# Fitting a nanobody to a bacterial DUF86 domain-containing protein

How does a binder cover a surface where greasy side chains lie beside both acids and bases? A largely helical site on this bacterial DUF86 domain-containing protein poses that problem: burying hydrocarbon is favorable, but stripping water from a charge is costly.

The structures and changes in binding described here all come from computation, not measurement.

Target sequence: MQPEERDPAYLWDMLIVARSVVEFTHDITRDAFLSDNRDAEIIRLAVERKLEILGEAARRVSPHFRETHPEIPRAQIIGLRNLISHEYDRVDHERIYAIAREEAPQLIALLEPLIPPLPPTEDD

Starting nanobody: EVQLVESGGGLVQPGRSLTLSCAASGFTVRPANMGWYRQAPGKQRELVAAINVIGTNYADSVKGRFTISRDNAKNSIYLQMNSLRPEDTALYYCAAKGLFSQDDYWGQGTQVTVSS

Modelled complex:
């Protein structure tokens, strides 16, 4: 199997995870997300874990995809995953919130045209 | 390297219009998060308008008066400022953040003064 033949699966993983990040943060304000309480901590950890999975999928896309789709911020997504995984006390939650609310929707818009048509989800 | 160059600031009378430009080099404005920010004396810097791959966003104080746009061929963004008011007086900055990037880039700013 050529490496680029697996790219649709990795792009699909990225899309699903990015959608989860948006959904997890849909009903929480910036101030609530940053709060020092248990509910905010749970959401932050869930989002951070999803962003780690996003970066893992991004790392696995082929060199061919990387060369043909420079509009996808692969290196930056991988860099974010590395920060979250290795710098547990230095994660900037304000930046994570901005990524979840502002940048994940942009990534979704970039990914959707690149993925072959699939059956509608139950959330349609 | 990355460079953002603003132009178009100046002194204008209330009710008049002004267009700011920001030319980018060292990166492509699409798909970057691009924006205009302003800082009046004694106040914090605030977002005025932003543009990205999905659309645009505006501060409430400028909605309906200001329009941000992007020209990918010129690698530039613009801010059309109509119906200017004295409270729009500020130093206006162009800013860019690559999607998912940890780094911001800023221009040096261009002064807009709205006065009789």
């Amino acid at each position: 199997m050529q490496p680029e033949e697996r790219d649709p699966a990795y792009l699909w993983d990225m899309l699903i995870v990015a959608r989860s990040v948006v959904e997890f943060t849909h009903d929480i304000t910036r101030d609530a997300f940053l709060s020092d309480n248990r509910d905010a901590e749970i959401i932050r950890l869930a989002v951070e874990r999803k962003l780690e999975i996003l970066g893992e999928a991004a790392r696995r896309v082929s060199p061919h995809f990387r060369e043909t789709h420079p509009e996808i911020p692969r290196a930056q997504i991988i860099g974010l995953r590395n920060l979250i995984s290795h710098e547990y006390d230095r994660v900037d939650h304000e930046r994570i919130y901005a990524i979840a609310r502002e940048e994940a929707p942009q990534l979704i818009a970039l990914l959707e045209p690149l993925i072959p048509p699939l059956p509608p989800t139950e959330d349609d | 390297e990355v460079q953002l160059v603003e132009s178009g600031g100046g002194l204008v009378q209330p009710g008049r219009s002004l267009t700011l430009s920001c030319a980018a080099s060292g990166f492509t404005v699409r798909p970057a998060n691009m924006g205009w920010y302003r800082q009046a004396p004694g106040k914090q810097r605030e977002l005025v308008a932003a543009i990205n791959v999905i659309g645009t966003n505006y501060a409430d104080s400028v909605k309906g008066r200001f329009t941000i746009s992007r020209d990918n061929a010129k690698n530039s963004i613009y801010l059309q400022m109509n119906s200017l008011r004295p409270e729009d007086t500020a130093l206006y900055y162009c800013a860019a953040k690559g999607l998912f990037s940890q780094d911001d880039y800023w221009g040096q700013g261009t002064q807009v003064t709205v006065s009789s």

Numbering is sequential along each chain, not by an antibody scheme. Residues belong to the nanobody unless marked as the target's. Each variant is made from the parent, the best design so far, and compared with it.

## N52F and S101K

Problem: Asn52 in CDR2 rests against target Gln106, and Ser101 in CDR3 has a backbone hydrogen bond to target Arg95. What do phenylalanine and lysine do here?

Solution: Computed binding goes down sharply, and no reliable pose emerges. The ring may crowd target Gln106, or lysine may repel target Arg95.

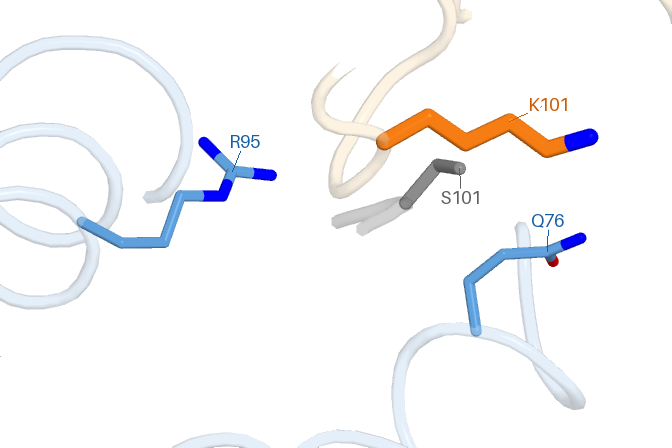
S101K beside target Gln76 and Arg95, with the old side chain gray, the new one orange and target residues blue. Throughout, dashed lines are the polar contacts of just the one model drawn; the description keeps to bonds found in a majority of the models.

## N33V and L99Q

Problem: Asn33 in CDR1 hydrogen-bonds to target Gln106, while Leu99 in CDR3 touches target Pro73, Glu103 and Gln106. What if they become valine and glutamine?

Solution: The variant badly underperforms in silico and cannot be placed with confidence. Valine's inability to make that hydrogen bond could be responsible, as could glutamine's polarity.

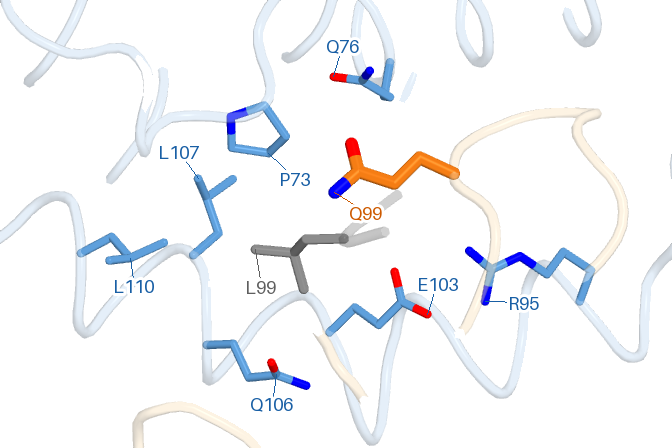
L99Q, overlaid on the parent's pose, with target Pro73, Glu103 and Gln106.

## P31G and F100K

Problem: Pro31 in CDR1 touches target Glu71. Phe100 in CDR3 nestles among target Leu54, Gln76, Ile77, Leu80, Ile99, Glu103 and Leu107. How do glycine and lysine compare?

Solution: The pair is expected to hurt greatly, leaving the pose uncertain. A charge in a mostly hydrophobic pocket is the likely cause, though this variant cannot separate the substitutions.

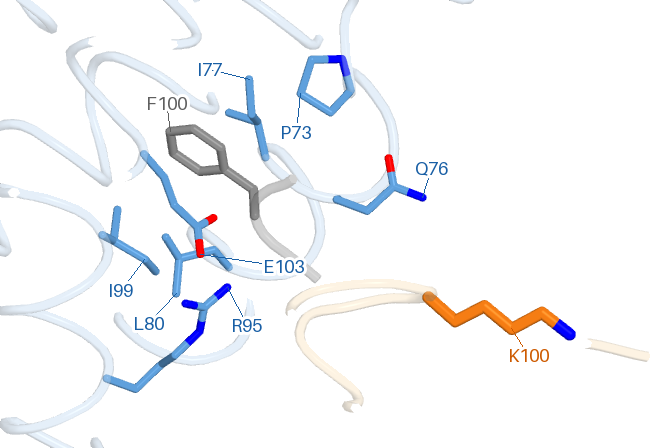
F100K, overlaid on the parent's pose, with target Ile77, Leu80 and Ile99.

## S101G

Problem: Ser101 meets target Arg95 through a backbone hydrogen bond. What happens with glycine?

Solution: Computed binding goes down. That bond disappears, as does Leu99's contact with target Pro73, although Gln102 reaches target Gln76. Glycine retains the backbone atoms, so the loop probably shifts in this parent.

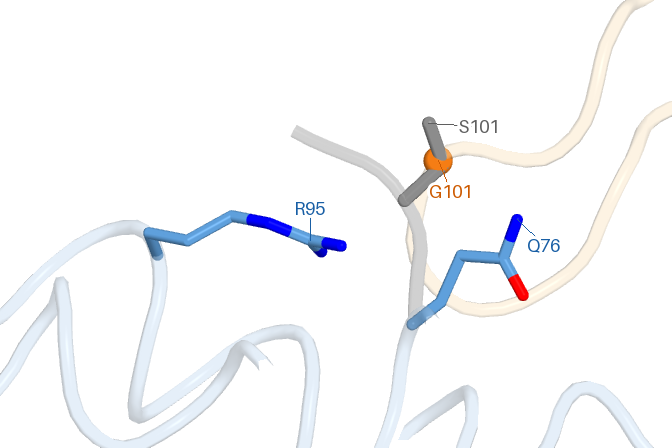
S101G with target Gln76 and Arg95.

## G98I

Problem: Gly98 in CDR3 only grazes target Glu103. What does isoleucine change?

Solution: This variant is predicted to bind more tightly and becomes the parent. Ile98 lies against target Gln76, and Val53 gains a backbone hydrogen bond to target Gln106. The branched side chain plausibly fills unused space.

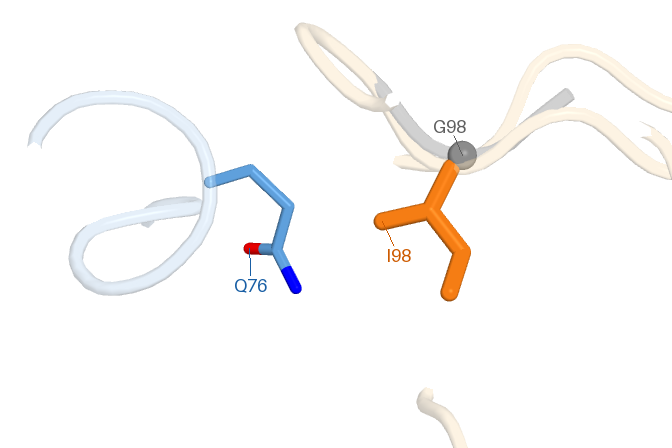
G98I with target Gln76.

## N52T

Problem: Asn52 leans on target Gln106. How does threonine fare?

Solution: It underperforms in silico. Thr52 keeps that contact, while Phe100 loses target Leu80. The local contacts offer no clear explanation.

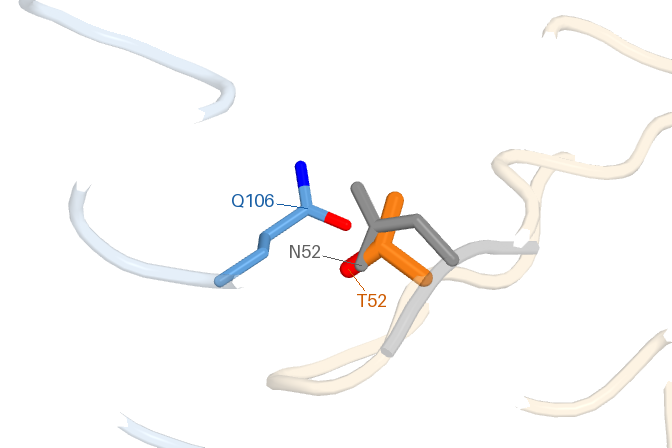
N52T with target Gln106.

## L99F and F100Y

Problem: Leu99 touches target Pro73, Glu103 and Gln106, and Phe100 occupies the hydrophobic pocket. What follows from phenylalanine at 99 and tyrosine at 100?

Solution: Computed binding goes down steeply, with no trustworthy pose. Position 99 may lack room for a ring, or the pocket may bury tyrosine's hydroxyl without a partner.

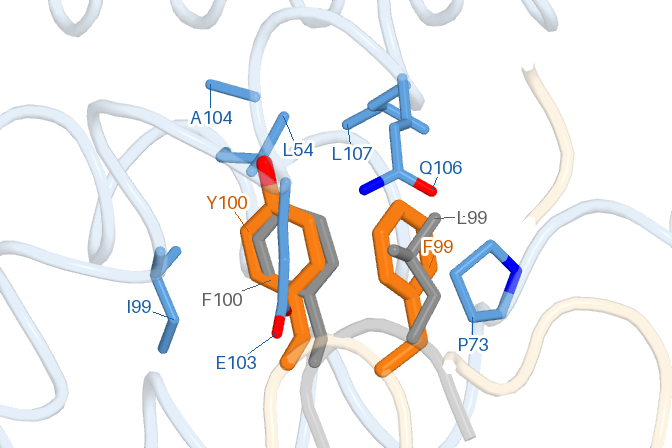
L99F and F100Y with target Leu54, Pro73, Ile99, Glu103 and Leu107.

## P31G

Problem: Pro31 sits against target Glu71. What does glycine do on its own?

Solution: It is expected to help greatly, and is carried forward. Gly31 merely brushes target Glu71 and Leu110, but Lys97 gains a salt bridge to target Glu103. Removing proline's rigid ring may let the loops settle better. This also points to F100K as the liability in the earlier pair.

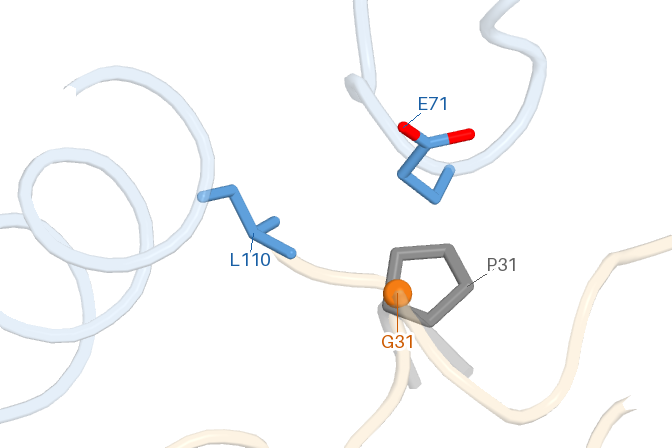
P31G with target Glu71 and Leu110.

## K97M

Problem: Lys97 in CDR3 now pairs with target Glu103. What about methionine, similar in size but neutral?

Solution: The variant is predicted to bind far more weakly. Met97 hardly reaches target Arg95 or Glu103, and Arg30 loses its salt bridge to target Glu71. Positive charge at 97 appears to matter, perhaps because target Glu103 is nearby.

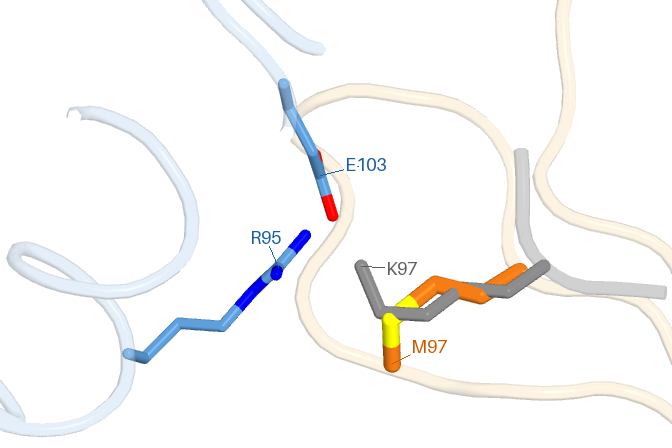
K97M with target Arg95 and Glu103.

## R30G and I54Q

Problem: Arg30 in CDR1 pairs with target Glu71 and touches target Leu110. Ile54 in CDR2 covers target Pro105 and Gln106. How do glycine and glutamine fare?

Solution: Computed binding goes down. Gln54 keeps both contacts, but the salt bridges from positions 30 and 97 vanish. Those losses are a plausible cause, though neither substitution is tested alone.

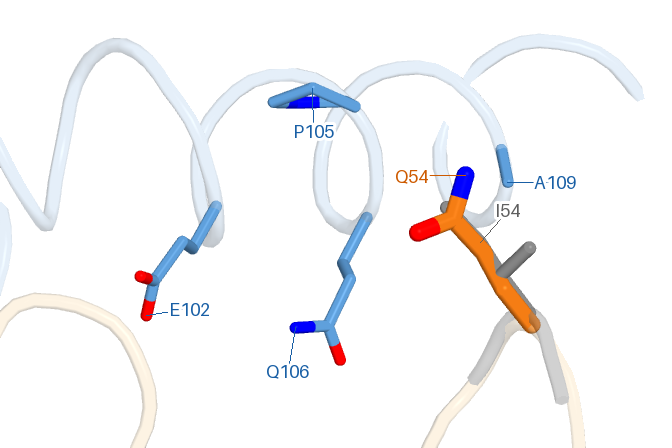
I54Q with target Pro105 and Gln106.

## N33D

Problem: Asn33 hydrogen-bonds to target Gln106. What if its amide becomes aspartate's carboxylate?

Solution: The substitution is expected to hurt. The hydrogen bond survives, but Asp33 lies near target Glu103, which loses its salt bridge to Lys97. Repulsion between the acids is the likely reason.

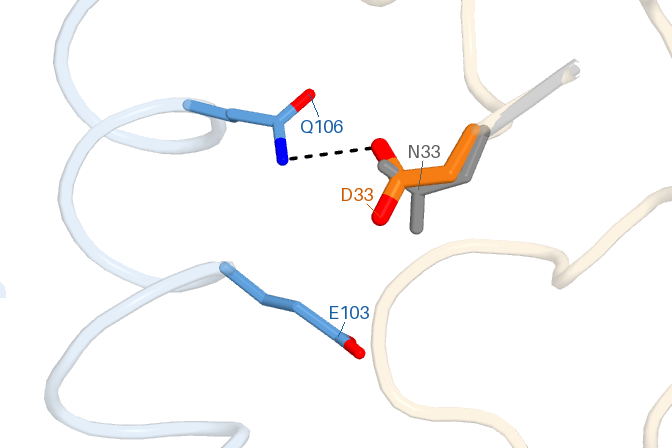
N33D with target Glu103 and Gln106.

## Q102Y

Problem: Gln102 in CDR3 rests on target Arg95. What does tyrosine do?

Solution: Computed binding is about level, so the parent stays. Tyr102 adds contacts with target Leu80 and Leu83, but Lys97's salt bridge and Phe100's backbone hydrogen bond to target Arg95 are lost. Gains and losses may cancel.

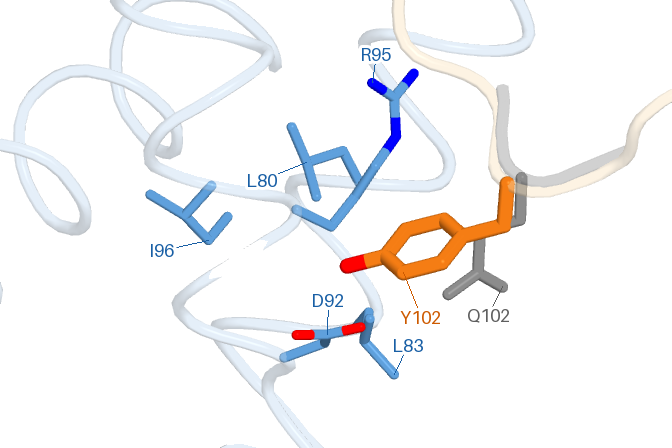
Q102Y with target Leu80, Leu83 and Arg95.

## T28K and Q102E

Problem: Thr28 in CDR1 touches target Glu71, and Gln102 touches target Arg95. What comes of giving each the charge opposite to its neighbor's?

Solution: Predicted binding is essentially unchanged, and the parent is kept. Lys28 touches target Pro70 and Glu71, and Glu102 forms a salt bridge with target Arg95, while Phe100 trades target Leu54 for target Pro73. The cost of dehydrating the charges may offset their attraction.

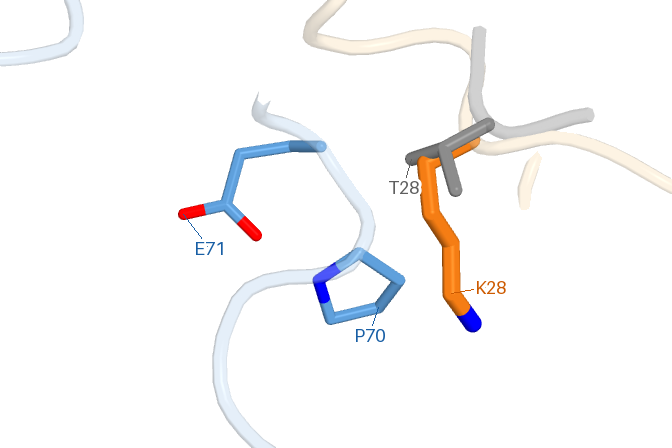
T28K with target Pro70 and Glu71.

## V53W and I98L

Problem: Val53 in CDR2 lies against target Gln106 and Leu110, and Ile98 against target Gln76. How do tryptophan and leucine compare?

Solution: They underperform severely in silico, without a dependable pose. Tryptophan may be too bulky beside the helix, though leucine's different branching could contribute.

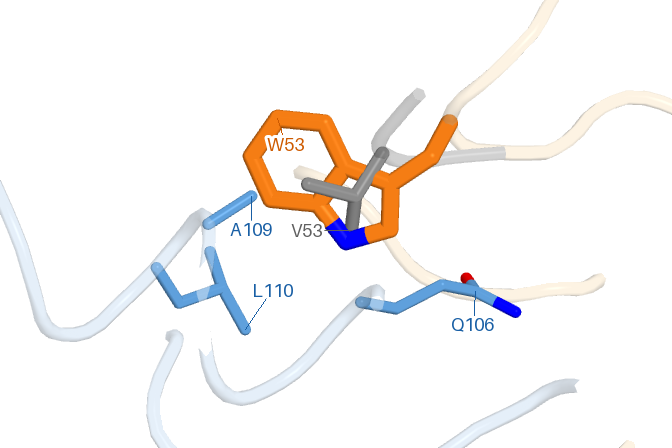
V53W with target Gln106, Ala109 and Leu110.

## K97R and S101G

Problem: Lys97 pairs with target Glu103, while Ser101 now only skims target Gln76, Arg95 and Glu103. What do arginine and glycine do together?

Solution: Computed binding goes up, making this the parent. Arg97 gives up the salt bridge and lies against target Arg95 despite their like charges. Gly101 makes a backbone hydrogen bond to target Arg95, Asn33 adds a hydrogen bond to target Glu103, and Phe100 reaches target Ala104. Flat guanidinium groups can stack, which may make the two arginines compatible. S101G alone was unfavorable in an earlier parent, so its effect may depend on context, and neither substitution can take sole credit.

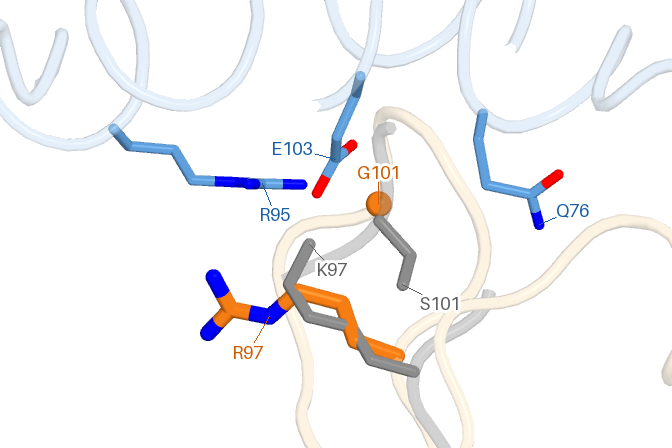
K97R and S101G with target Gln76, Arg95 and Glu103.

## G31S and F100N

Problem: Gly31 scarcely meets target Glu71, and Phe100 fills the pocket while making a backbone hydrogen bond to target Glu103. What about serine and asparagine?

Solution: The variant is predicted to bind much more weakly, and its placement is unresolved. Small, polar asparagine probably cannot replace the ring, and serine may also restrict CDR1.

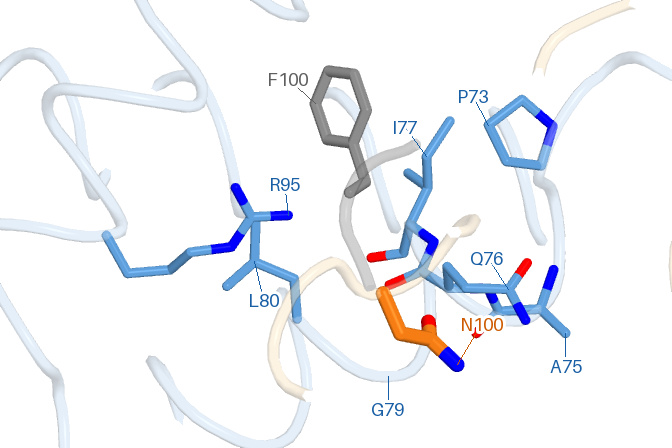
F100N, overlaid on the parent's pose, with target Gln76, Ile77 and Leu80.

## I54V and R97E

Problem: Ile54 touches target Pro105 and Gln106, and Arg97 adjoins target Arg95. What follows from trimming the first to valine and reversing the second's charge?

Solution: Computed binding goes down substantially. Glu97 finds no lasting partner, Val54 loses target Pro105, and Asn33 and Val53 each lose a hydrogen bond. As with K97M, removing the positive charge is a likely cause, although valine may share the blame.

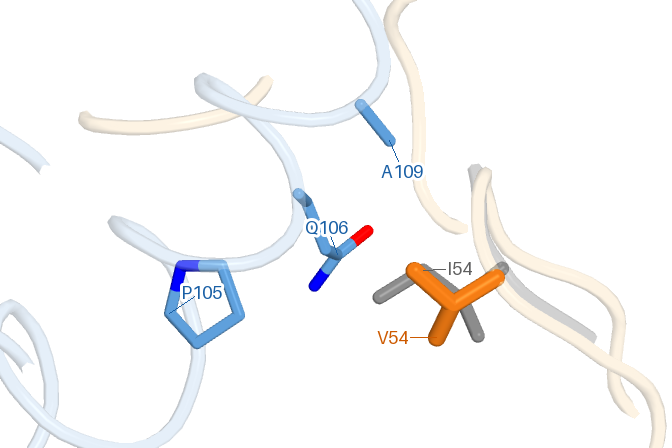
I54V with target Pro105, Gln106 and Ala109.

## Q102R

Problem: Gln102 now makes only glancing contact with target Leu80, Arg95 and Ile99. How does arginine fare?

Solution: It underperforms in silico. Arg102 reaches target Leu83, but Arg97 no longer rests on target Arg95, and Asn33 loses its bond to target Glu103. Another positive charge may unsettle this cluster.

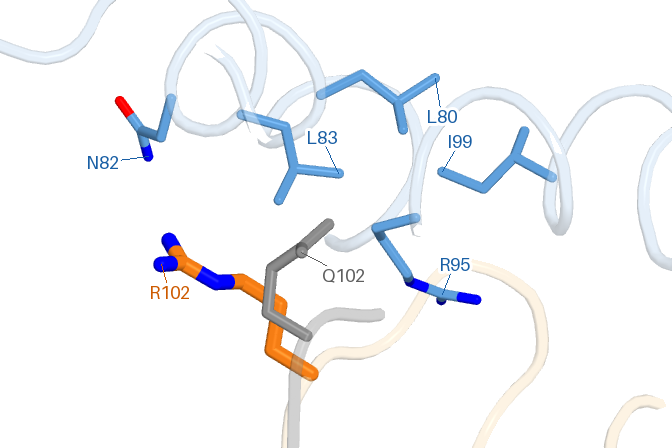
Q102R with target Leu80, Leu83, Arg95 and Ile99.

## What this target wants from a binder

The best design carries P31G, K97R, G98I and S101G. It is predicted to bind far more tightly than the start, with a confidently modelled interface.

Final nanobody: EVQLVESGGGLVQPGRSLTLSCAASGFTVRGANMGWYRQAPGKQRELVAAINVIGTNYADSVKGRFTISRDNAKNSIYLQMNSLRPEDTALYYCAARILFGQDDYWGQGTQVTVSS

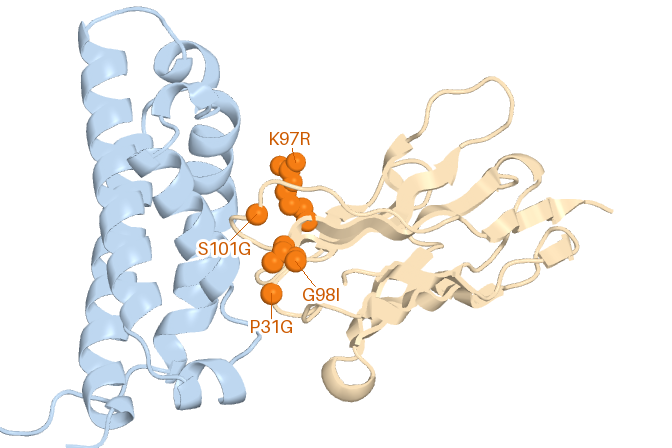
The final complex, with the target pale blue, the nanobody pale orange and side chains that differ from the start as orange spheres.

The predictions favor a hydrophobic CDR3 core: Phe100 in the pocket lined by target Leu54, Ile77, Ile99, Ala104 and Leu107, with Leu99 on target Pro73 and Ile98 on target Gln76. They also favor glycine at 31 and a positive residue at 97, best as arginine together with Gly101. Neutral Asn33 hydrogen-bonds to target Glu103 and Gln106, while Asn52, Val53 and Ile54 gather around target Gln106 and Arg30 meets target Glu71.

The predictions argue against a neutral or acidic residue at 97, aspartate at 33, threonine at 52 and arginine at 102, a position that tolerates tyrosine or glutamate. Polar replacements at 99 or 100 and large rings at 52, 53 or 99 also look unfavorable, although that evidence comes only from paired substitutions.